# Reading a nanobody interface on an HNH endonuclease, residue by residue

Target, an HNH endonuclease from Bacteroidota (possibly one domain of it): MDKEDSYRKLLFDKRWLEKKARIIQRDNCQCKICGSNWHLVVHHKQYHVHKNSGKKFLPWEYDDKYLVTLCESCHKKGHDLYDIPVKFI

Starting binder, a nanobody: QVQLVESGGGLVQAGGSLRLSCAASGFTVSKQNMHWYRQAPGKEREWVAAIIGRKGSTHYADSVKGRFTISRDNAKNTVYLQMNSLKPEDTAVYYCNVDVPTRDDYPIDYWGQGTQVTVSA

Predicted structure:
Amino acid sequence: MDKEDSYRKLLFDKRWLEKKARIIQRDNCQCKICGSNWHLVVHHKQYHVHKNSGKKFLPWEYDDKYLVTLCESCHKKGHDLYDIPVKFI
Amino acid sequence: QVQLVESGGGLVQAGGSLRLSCAASGFTVSKQNMHWYRQAPGKEREWVAAIIGRKGSTHYADSVKGRFTISRDNAKNTVYLQMNSLKPEDTAVYYCNVDVPTRDDYPIDYWGQGTQVTVSA
């Protein structure tokens, strides 16, 4: 598996960039935890896996309710402290 | 660098048992979402089992529930798949997989090379 190249392809996919921009705009270009407008990322509140195939959902395949804008600092702290739920759909 | 190395596959008669191992390096198995998948010749890759996060909650595909058990040994940084009551339809290459979080909260997943399991009638 081509780990770094595959990640870069997903990161720069137009579908993800458009979804990301829409979520950041929905969240008023601010981190939902601390209010920072600096170095924003879009956080997936859950990870979804297809029950039949075991394929993982692509970043843009989530309903907006599963996405939230965070600054990089709050995002990293969250991953250090909490597990992201995994749902098999 | 993340690496996963599967072992423990082989030929076994139906009704038998095997334990697969996935030795991990470059990350700590106790903190990540780890999966087993399998792929039979001519078929799509199929999810088998998962051990999720720090709590280590376990999840199984319906086809293996009650027969397979995923577990981990944090001291050895290794994930296991205990396969009991094996059937010919369990014949496949078994792959270990890990989700590694990244800066952009879309994890990079890594795959091992796979280990062959063959179950004879």

HNH endonucleases are enzymes that cut DNA. Every structure and every outcome here is computed by a prediction model; none is measured in an assay. Binder residues are numbered sequentially along the chain, not by an antibody scheme.

## The site at the start

The target offers a mixed surface. One helix presents Lys3, Tyr7, Leu10 and Leu11, others bring Glu72 and His79, strands supply Tyr47, Val86 and Phe88, and loops add Lys56, Pro59 and Asp83. The binder covers it mainly with its long CDR3. From CDR2, Arg54 pairs with the target's Asp83, while Asp99 and Asp109 in CDR3 pair with its Lys56. Each candidate below is compared with the parent sequence, meaning the best design up to that point.

## The CDR3 loop: positions 107, 103 and 104

The first candidate is P107I. Pro107 sits late in CDR3, against the target's Tyr47. For the binder in complex with the target, P107I is predicted to be an affinity-reducing change, so the parent sequence stays as it is. The model does not place Ile107 reliably, so there are no new contacts to read. Losing proline's rigidity may unsettle the loop, but that is only an inference.

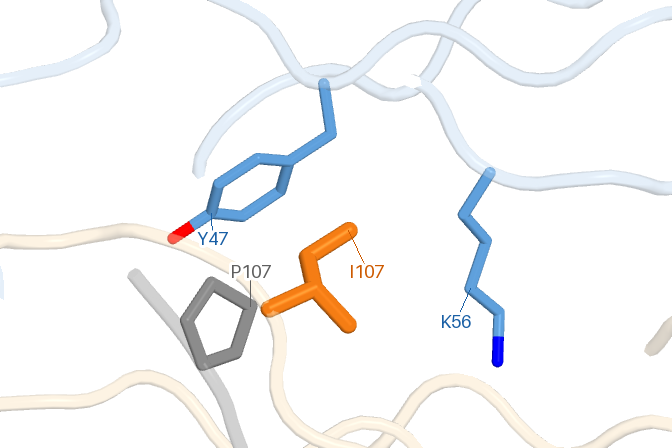
P107I in close-up, with the old side chain in gray, the new one in orange, and the target's Tyr47 and Lys56 in blue. Only one of the repeated predictions is pictured each time, with dashes for its possible hydrogen bonds; only those that persist from model to model count as bonds in the text.

R103N comes next. Arg103, in mid-CDR3, forms a salt bridge with the target's Glu72. R103N against the parent sequence, in predicted binding: advantage to the variant, and Asn103 is carried forward. The new side chain only grazes Val41, Glu72 and His75, while the binder's Tyr106 gains a hydrogen bond to the target's Tyr62. The lost salt bridge seems to have been worth little, though the contacts do not fully explain the gain.

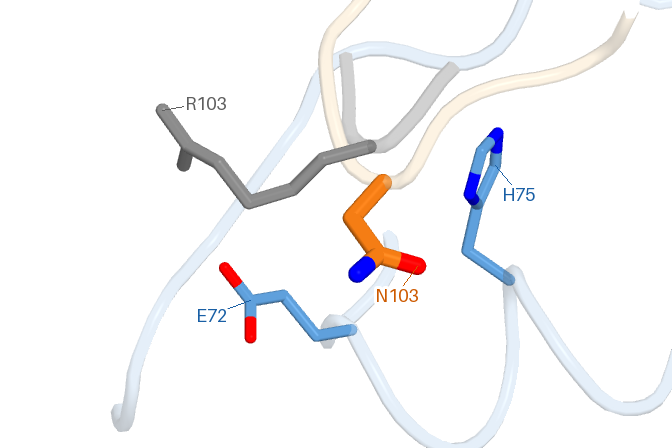
R103N in close-up, beside the target's Glu72 and His75.

D104E changes the neighboring residue, Asp104, which lies against the target's Leu11. Predicted affinity after D104E stands about level with that of the parent sequence, which is kept. Glu104 still touches Leu11. The two side chains share a negative charge and differ little in size, which probably accounts for the similar result.

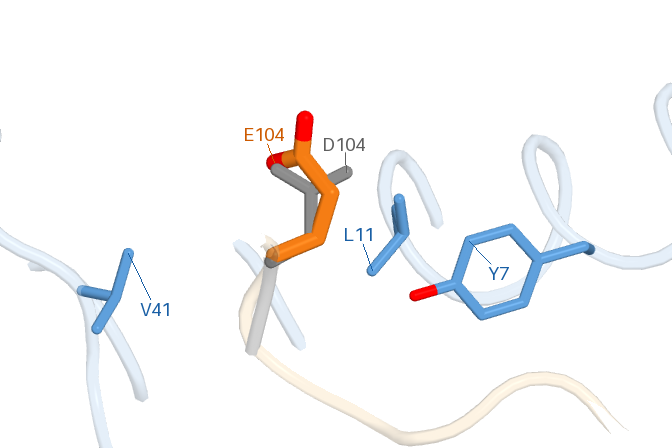
D104E in close-up, near the target's Tyr7, Leu11 and Val41.

## CDR2 and CDR1: positions 53, 35 and 31

G53Q places a long polar side chain in CDR2, where Gly53 makes only slight contact with the target's Asp83. With the parent sequence as the baseline, G53Q is predicted to lower affinity for the target by a large margin, and it is dropped. The model gives no dependable placement for Gln53, so the contacts cannot say why.

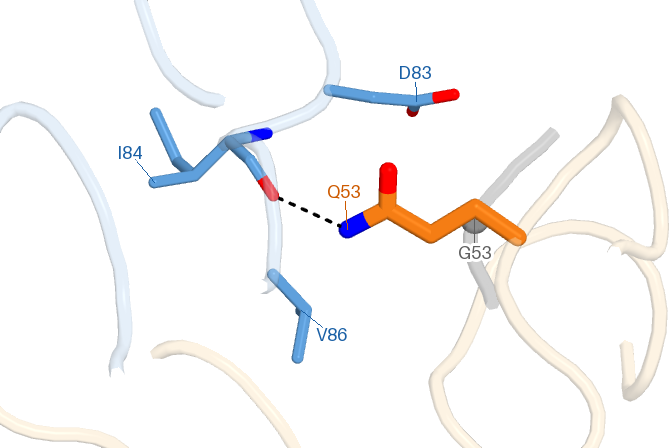
G53Q in close-up, near the target's Asp83, Ile84 and Val86.

H35W moves to CDR1, where His35 rests on the target's Lys56. Binding to the target under H35W is predicted to be improved, and Trp35 joins the parent sequence. It reaches Val49, Lys56, Val86 and Phe88. Arg54 gains a hydrogen bond to the backbone of the target's His79, while Asp99 loses its packing against Lys56 and Tyr106 its contact with Tyr47. The likely reason is that a large aromatic ring covers more of the target's nonpolar surface.

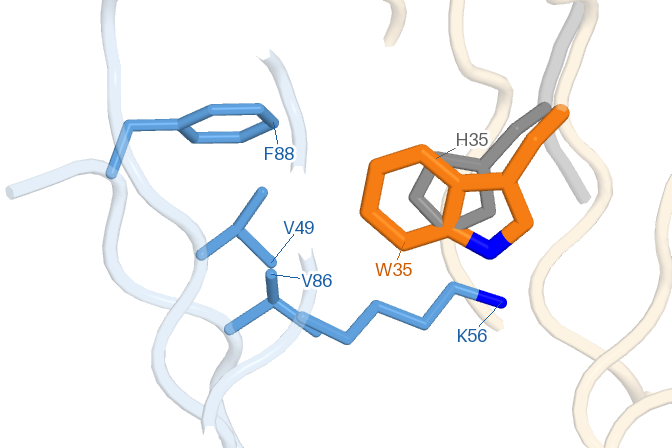
H35W in close-up, with the target's Val49, Lys56, Val86 and Phe88.

K31R stays in CDR1, at a lysine with no lasting contact with the target. The model expects K31R to be an affinity-neutral change, and Lys31 is retained. Arg31 brushes Asp83, and Arg54 loses its hydrogen bond to the His79 backbone. One positive charge replaces another at a spot with little contact, which fits a flat result.

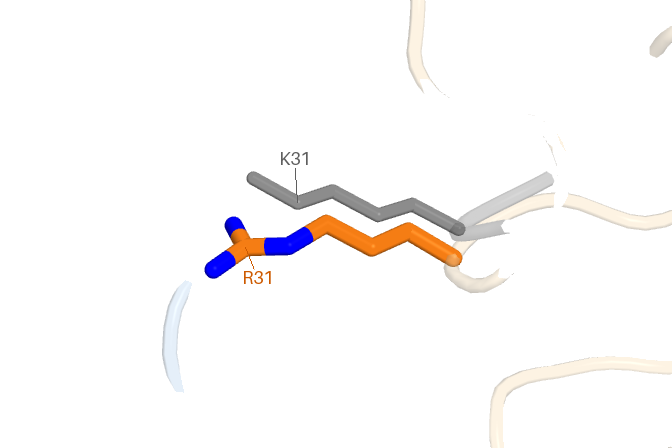
K31R in close-up, with no target residue near enough to be drawn.

## Combined swaps across CDR1, CDR2 and CDR3

G53Q/Y106L/I108Y/D109P brings four swaps together. Gly53 still only skims Asp83. Tyr106 lies on the target's His44 and Pro59, its side chain bonding to Tyr62 and the Phe57 backbone and its own backbone to Tyr7. Ile108 touches Lys3 and Tyr7. Asp109 pairs with Lys56 and bonds to Lys3 through its backbone. The combination against the parent sequence, in predicted binding: advantage to the variant, and all four swaps are carried forward.

Gln53 now lies on Asp83 and bonds to the backbone of Ile84. Leu106 nestles among Tyr7, Leu10, Leu11, Trp16 and Pro59. Tyr108 covers Lys3, Glu4 and Tyr7, with a hydrogen bond to Glu4, and Pro109 touches Lys3. In exchange, Tyr37, Trp47 and Arg54 each lose a hydrogen bond to the target. Greater nonpolar contact may help, but the gain belongs to the set, not to any one swap.

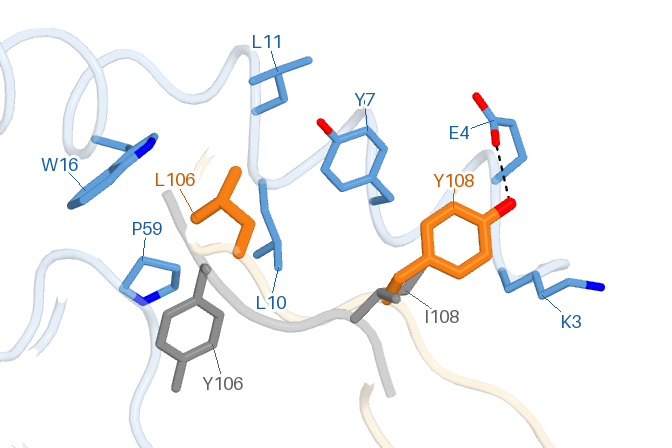
Y106L and I108Y in close-up, with the target's Lys3, Glu4, Tyr7, Leu10, Leu11, Trp16 and Pro59.

W35E/R54V/H59E/Y108I also changes four positions. Trp35 covers Val49, Lys56 and Phe88. Arg54 pairs with Asp83 and bonds to the Asp80 backbone, and its own backbone bonds to Asp83. His59 touches Phe88, and Tyr108 holds Lys3, Glu4 and Tyr7. Predicted affinity after these swaps stands far below that of the parent sequence, and none is kept. No new side chain is placed with confidence. The set removes a large aromatic and a positive charge facing Asp83, either of which could matter, but the blame cannot be divided.

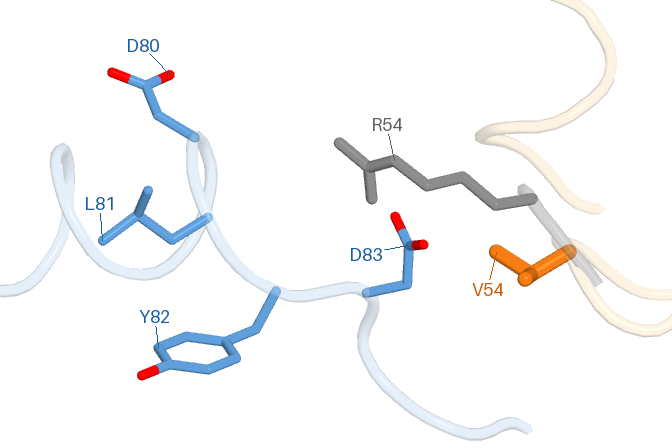
R54V in close-up, near the target's Asp80, Leu81, Tyr82 and Asp83.

## The core of CDR3: positions 105, 106, 97 and 101

D105E lengthens an acid at the center of CDR3. The Asp105 side chain bonds to the target's His43, His44, His75 and His79, and to the His44 backbone. With the parent sequence as the baseline, D105E is predicted to lower affinity for the target, so Asp105 remains. Glu105 leaves the histidines for Trp16, Lys20, Val41 and Val42, forming a salt bridge with Lys20. Trp47 loses contact with Ser53, and Tyr108 its bond to Glu4. The charge is unchanged, so the longer side chain is the likely problem.

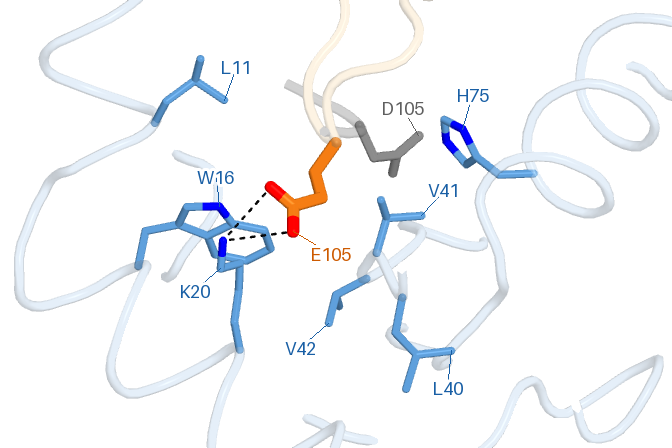
D105E in close-up, with the target's Leu11, Trp16, Lys20, Leu40, Val41, Val42 and His75.

L106T alters the neighboring leucine, which touches Tyr7, Leu10, Leu11, Trp16 and Pro59 on the target. Binding to the target under L106T is predicted to be impaired, and Leu106 stays. Thr106 keeps only Pro59 and a backbone hydrogen bond to Tyr7, although Tyr37 regains its bond to the Gly54 backbone. A smaller, more polar side chain probably fills this greasy patch less well.

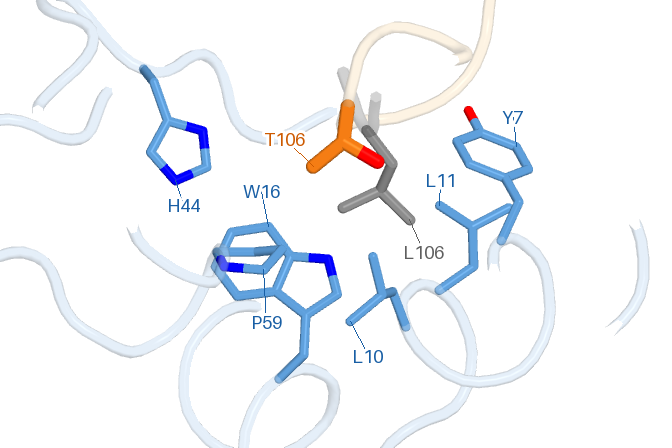
L106T in close-up, with the target's Tyr7, Leu10, Leu11, Trp16, His44 and Pro59.

N97G strips the side chain from Asn97, at the start of CDR3, which hydrogen-bonds to the target's Lys56. N97G is predicted to be an affinity-reducing change, and Asn97 is kept. Gly97 makes no lasting contact, and Tyr108 loses its bond to Glu4. Glycine has no side chain with which to replace the bond to Lys56, a plausible cause.

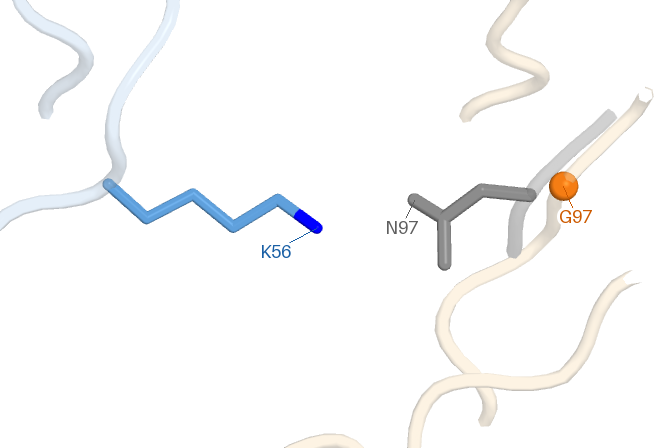
N97G in close-up, beside the target's Lys56.

P101I changes a proline that touches the target's His79. P101I against the parent sequence, in predicted binding: advantage to the variant, so Ile101 is carried forward. It keeps His79 and adds Tyr47, presumably because the bulkier nonpolar side chain covers more surface.

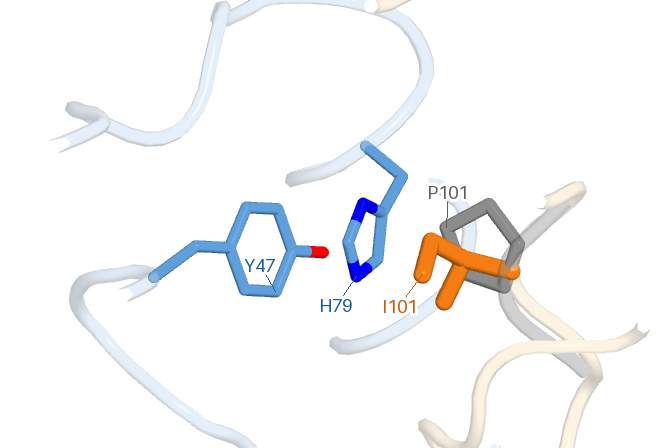
P101I in close-up, with the target's Tyr47 and His79.

## Back through CDR2 and CDR3: positions 53, 97, 103, 104, 105 and 108

Q53H/N97D/D104V/D105Q alters four polar contacts. Gln53 holds Asp83 and the Ile84 backbone, Asn97 bonds to Lys56, Asp104 bonds to Tyr7 and touches Leu11, and Asp105 holds the histidines. Predicted affinity after the four swaps stands far below that of the parent sequence, which is unchanged. His53 keeps Asp83 but loses the backbone bond, Asp97 forms a salt bridge with Lys56, Val104 shifts to Glu72, and Gln105 turns to Tyr7 and Leu11. Thr102 also loses Tyr7. Losing the histidine contacts is a likely contributor, but the swaps are not separated.

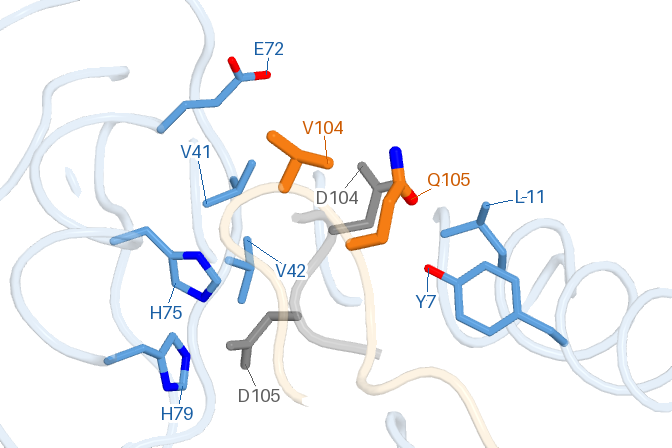
D104V and D105Q in close-up, with the target's Tyr7, Leu11, Val41, Val42, Glu72, His75 and His79.

N103E puts an acid where Asn103 lightly grazes Val41, Glu72 and His75. With the parent sequence as the baseline, N103E is predicted to keep affinity for the target about the same, and Asn103 stays. Glu103 skims Val41 and His75. Contact is slight either way, which may be why the charge matters little.

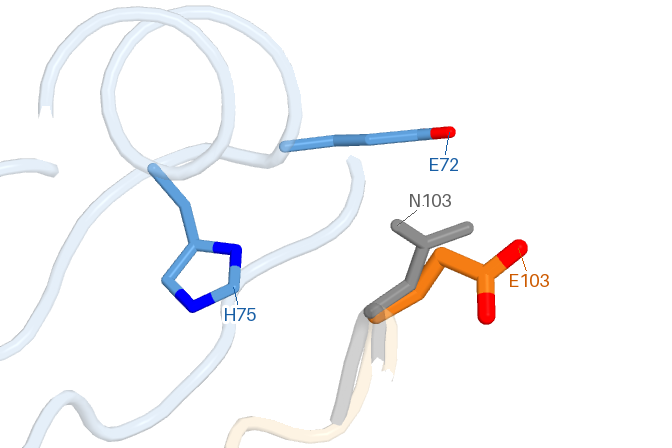
N103E in close-up, near the target's Glu72 and His75.

D105T returns to the acid that holds the target's histidines. Binding to the target under D105T is predicted to be severely impaired, and Asp105 is retained. Thr105 touches only Val41. Nearby, Ile101 loses Tyr47 and Thr102 its bond to Tyr7. Threonine lacks the negative charge that suits this histidine cluster, a probable reason for the large drop.

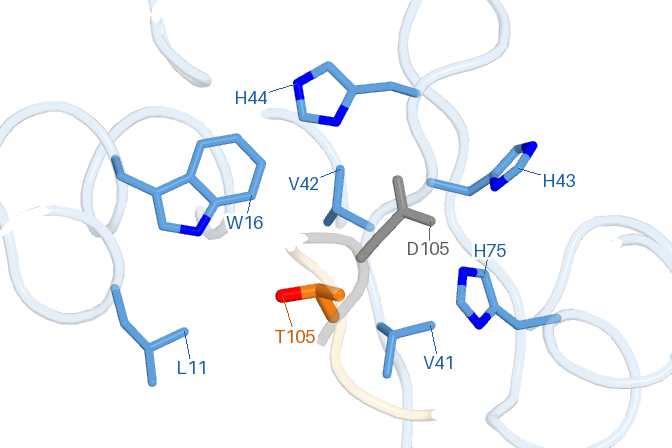
D105T in close-up, with the target's Leu11, Trp16, Val41, Val42, His43, His44 and His75.

D104Y exchanges an acid for a large aromatic at a position that bonds to Tyr7 and touches Leu11. The model expects D104Y to be an affinity-neutral change, and Asp104 stays. Tyr104 keeps Leu11 but loses the bond to Tyr7, and Ile52 loses Phe88. The aromatic ring may offset what the acid provided.

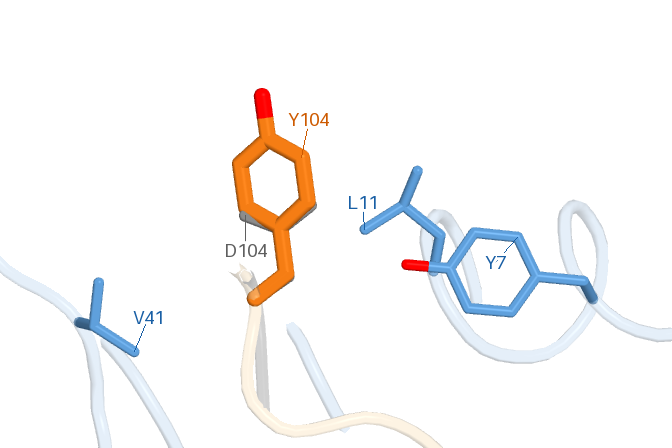
D104Y in close-up, near the target's Tyr7, Leu11 and Val41.

Y108F removes only a hydroxyl from Tyr108, which covers Lys3, Glu4 and Tyr7 and bonds to Glu4. Y108F against the parent sequence, in predicted binding: about a tie, and Tyr108 is kept. Phe108 touches the same three residues without the hydrogen bond, so the ring probably matters more than the hydroxyl.

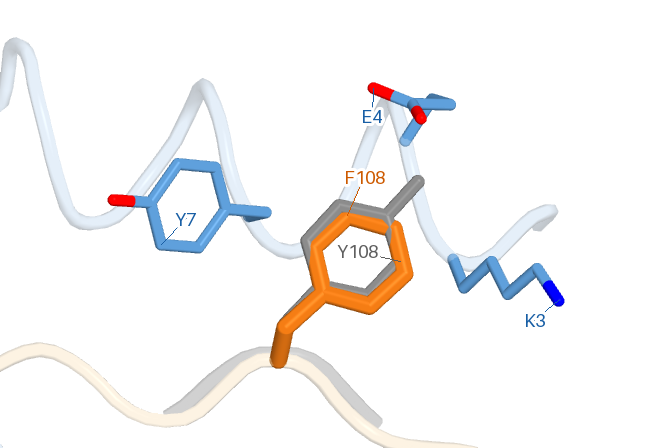
Y108F in close-up, with the target's Lys3, Glu4 and Tyr7.

## CDR1 and CDR3 again: positions 35 and 106

W35H replaces the tryptophan that covers Val49, Lys56 and Phe88. Predicted affinity after W35H stands below that of the parent sequence, and Trp35 remains. His35 reaches only Lys56. The smaller, more polar ring likely leaves the target's nonpolar residues less covered.

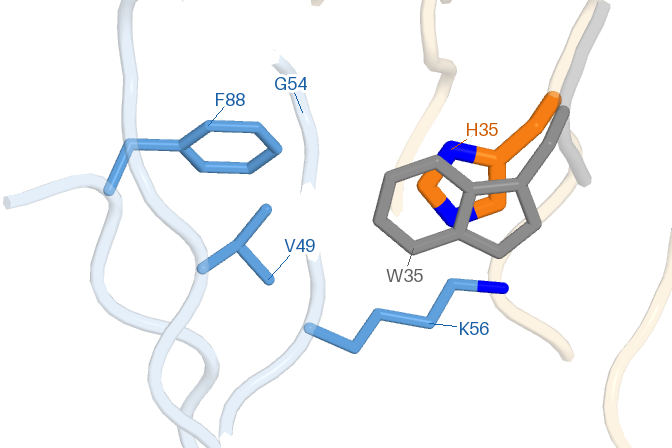
W35H in close-up, with the target's Val49, Gly54, Lys56 and Phe88.

L106E puts a charge where Leu106 sits among Tyr7, Leu10, Leu11, Trp16 and Pro59. With the parent sequence as the baseline, L106E is predicted to lower affinity for the target sharply, and Leu106 stays. Glu106 still touches Tyr7, Leu11 and Trp16, and bonds to Trp16, but Asp104 loses its bond to Tyr7 and Pro107 its contact with Leu10. A negative charge is probably a poor match for such nonpolar surroundings.

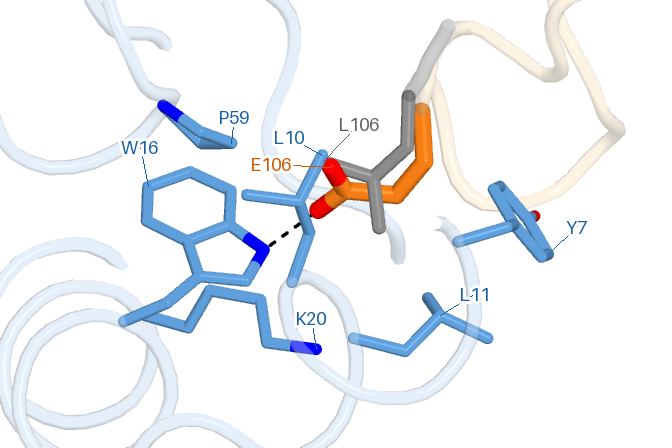
L106E in close-up, with the target's Tyr7, Leu10, Leu11, Trp16, Lys20 and Pro59.

## The best design and what this target wants

The best design overall is the P101I candidate, which also carries R103N, H35W, G53Q, Y106L, I108Y and D109P. Its predicted binding is far better than that of the starting binder.

Best design: QVQLVESGGGLVQAGGSLRLSCAASGFTVSKQNMWWYRQAPGKEREWVAAIIQRKGSTHYADSVKGRFTISRDNAKNTVYLQMNSLKPEDTAVYYCNVDVITNDDLPYPYWGQGTQVTVSA

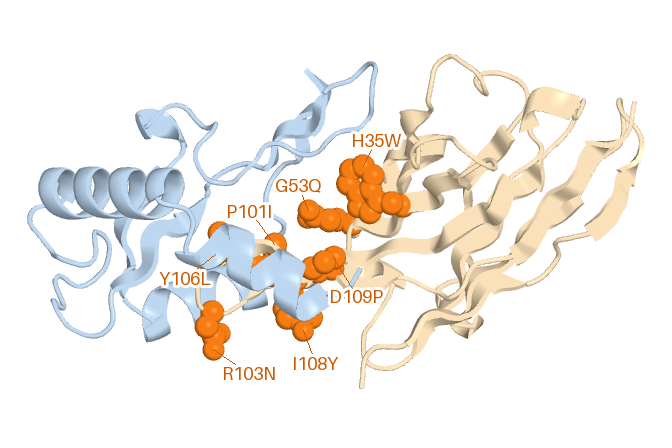
The whole complex, with the target in pale blue, the binder in pale orange, and side chains that differ from the start as orange spheres.

The predictions favor a binder that matches each patch of this target in kind. Position 105 wants a short acid facing the histidines: a longer acid lowers predicted affinity, and threonine lowers it much more. Position 106 wants a nonpolar side chain of leucine's size among Leu10, Leu11 and Trp16; threonine is worse there and glutamate far worse. Position 35 wants a broad aromatic against Val49 and Phe88, since tryptophan outranks histidine in both directions. Position 101 favors isoleucine over proline, and position 97 needs a side chain that can reach Lys56, with glycine a poor choice.

Position 108 appears to want an aromatic ring, with or without the hydroxyl, although tyrosine arrived there as part of a set. Positions 31, 103 and 104 are more forgiving: lysine and arginine tie at 31, asparagine and glutamate at 103, and aspartate ties with both glutamate and tyrosine at 104. At 103, arginine is the one to avoid, despite its salt bridge.

Some questions stay open. Glutamine at 53 fares badly alone in an early parent sequence, yet belongs to a favored set later, so its value seems to depend on its surroundings. Proline at 109 was never tested by itself, nor was the loss of Arg54, whose pairing with Asp83 is best left in place. At 107, isoleucine was tried only in the starting binder, where proline is preferred.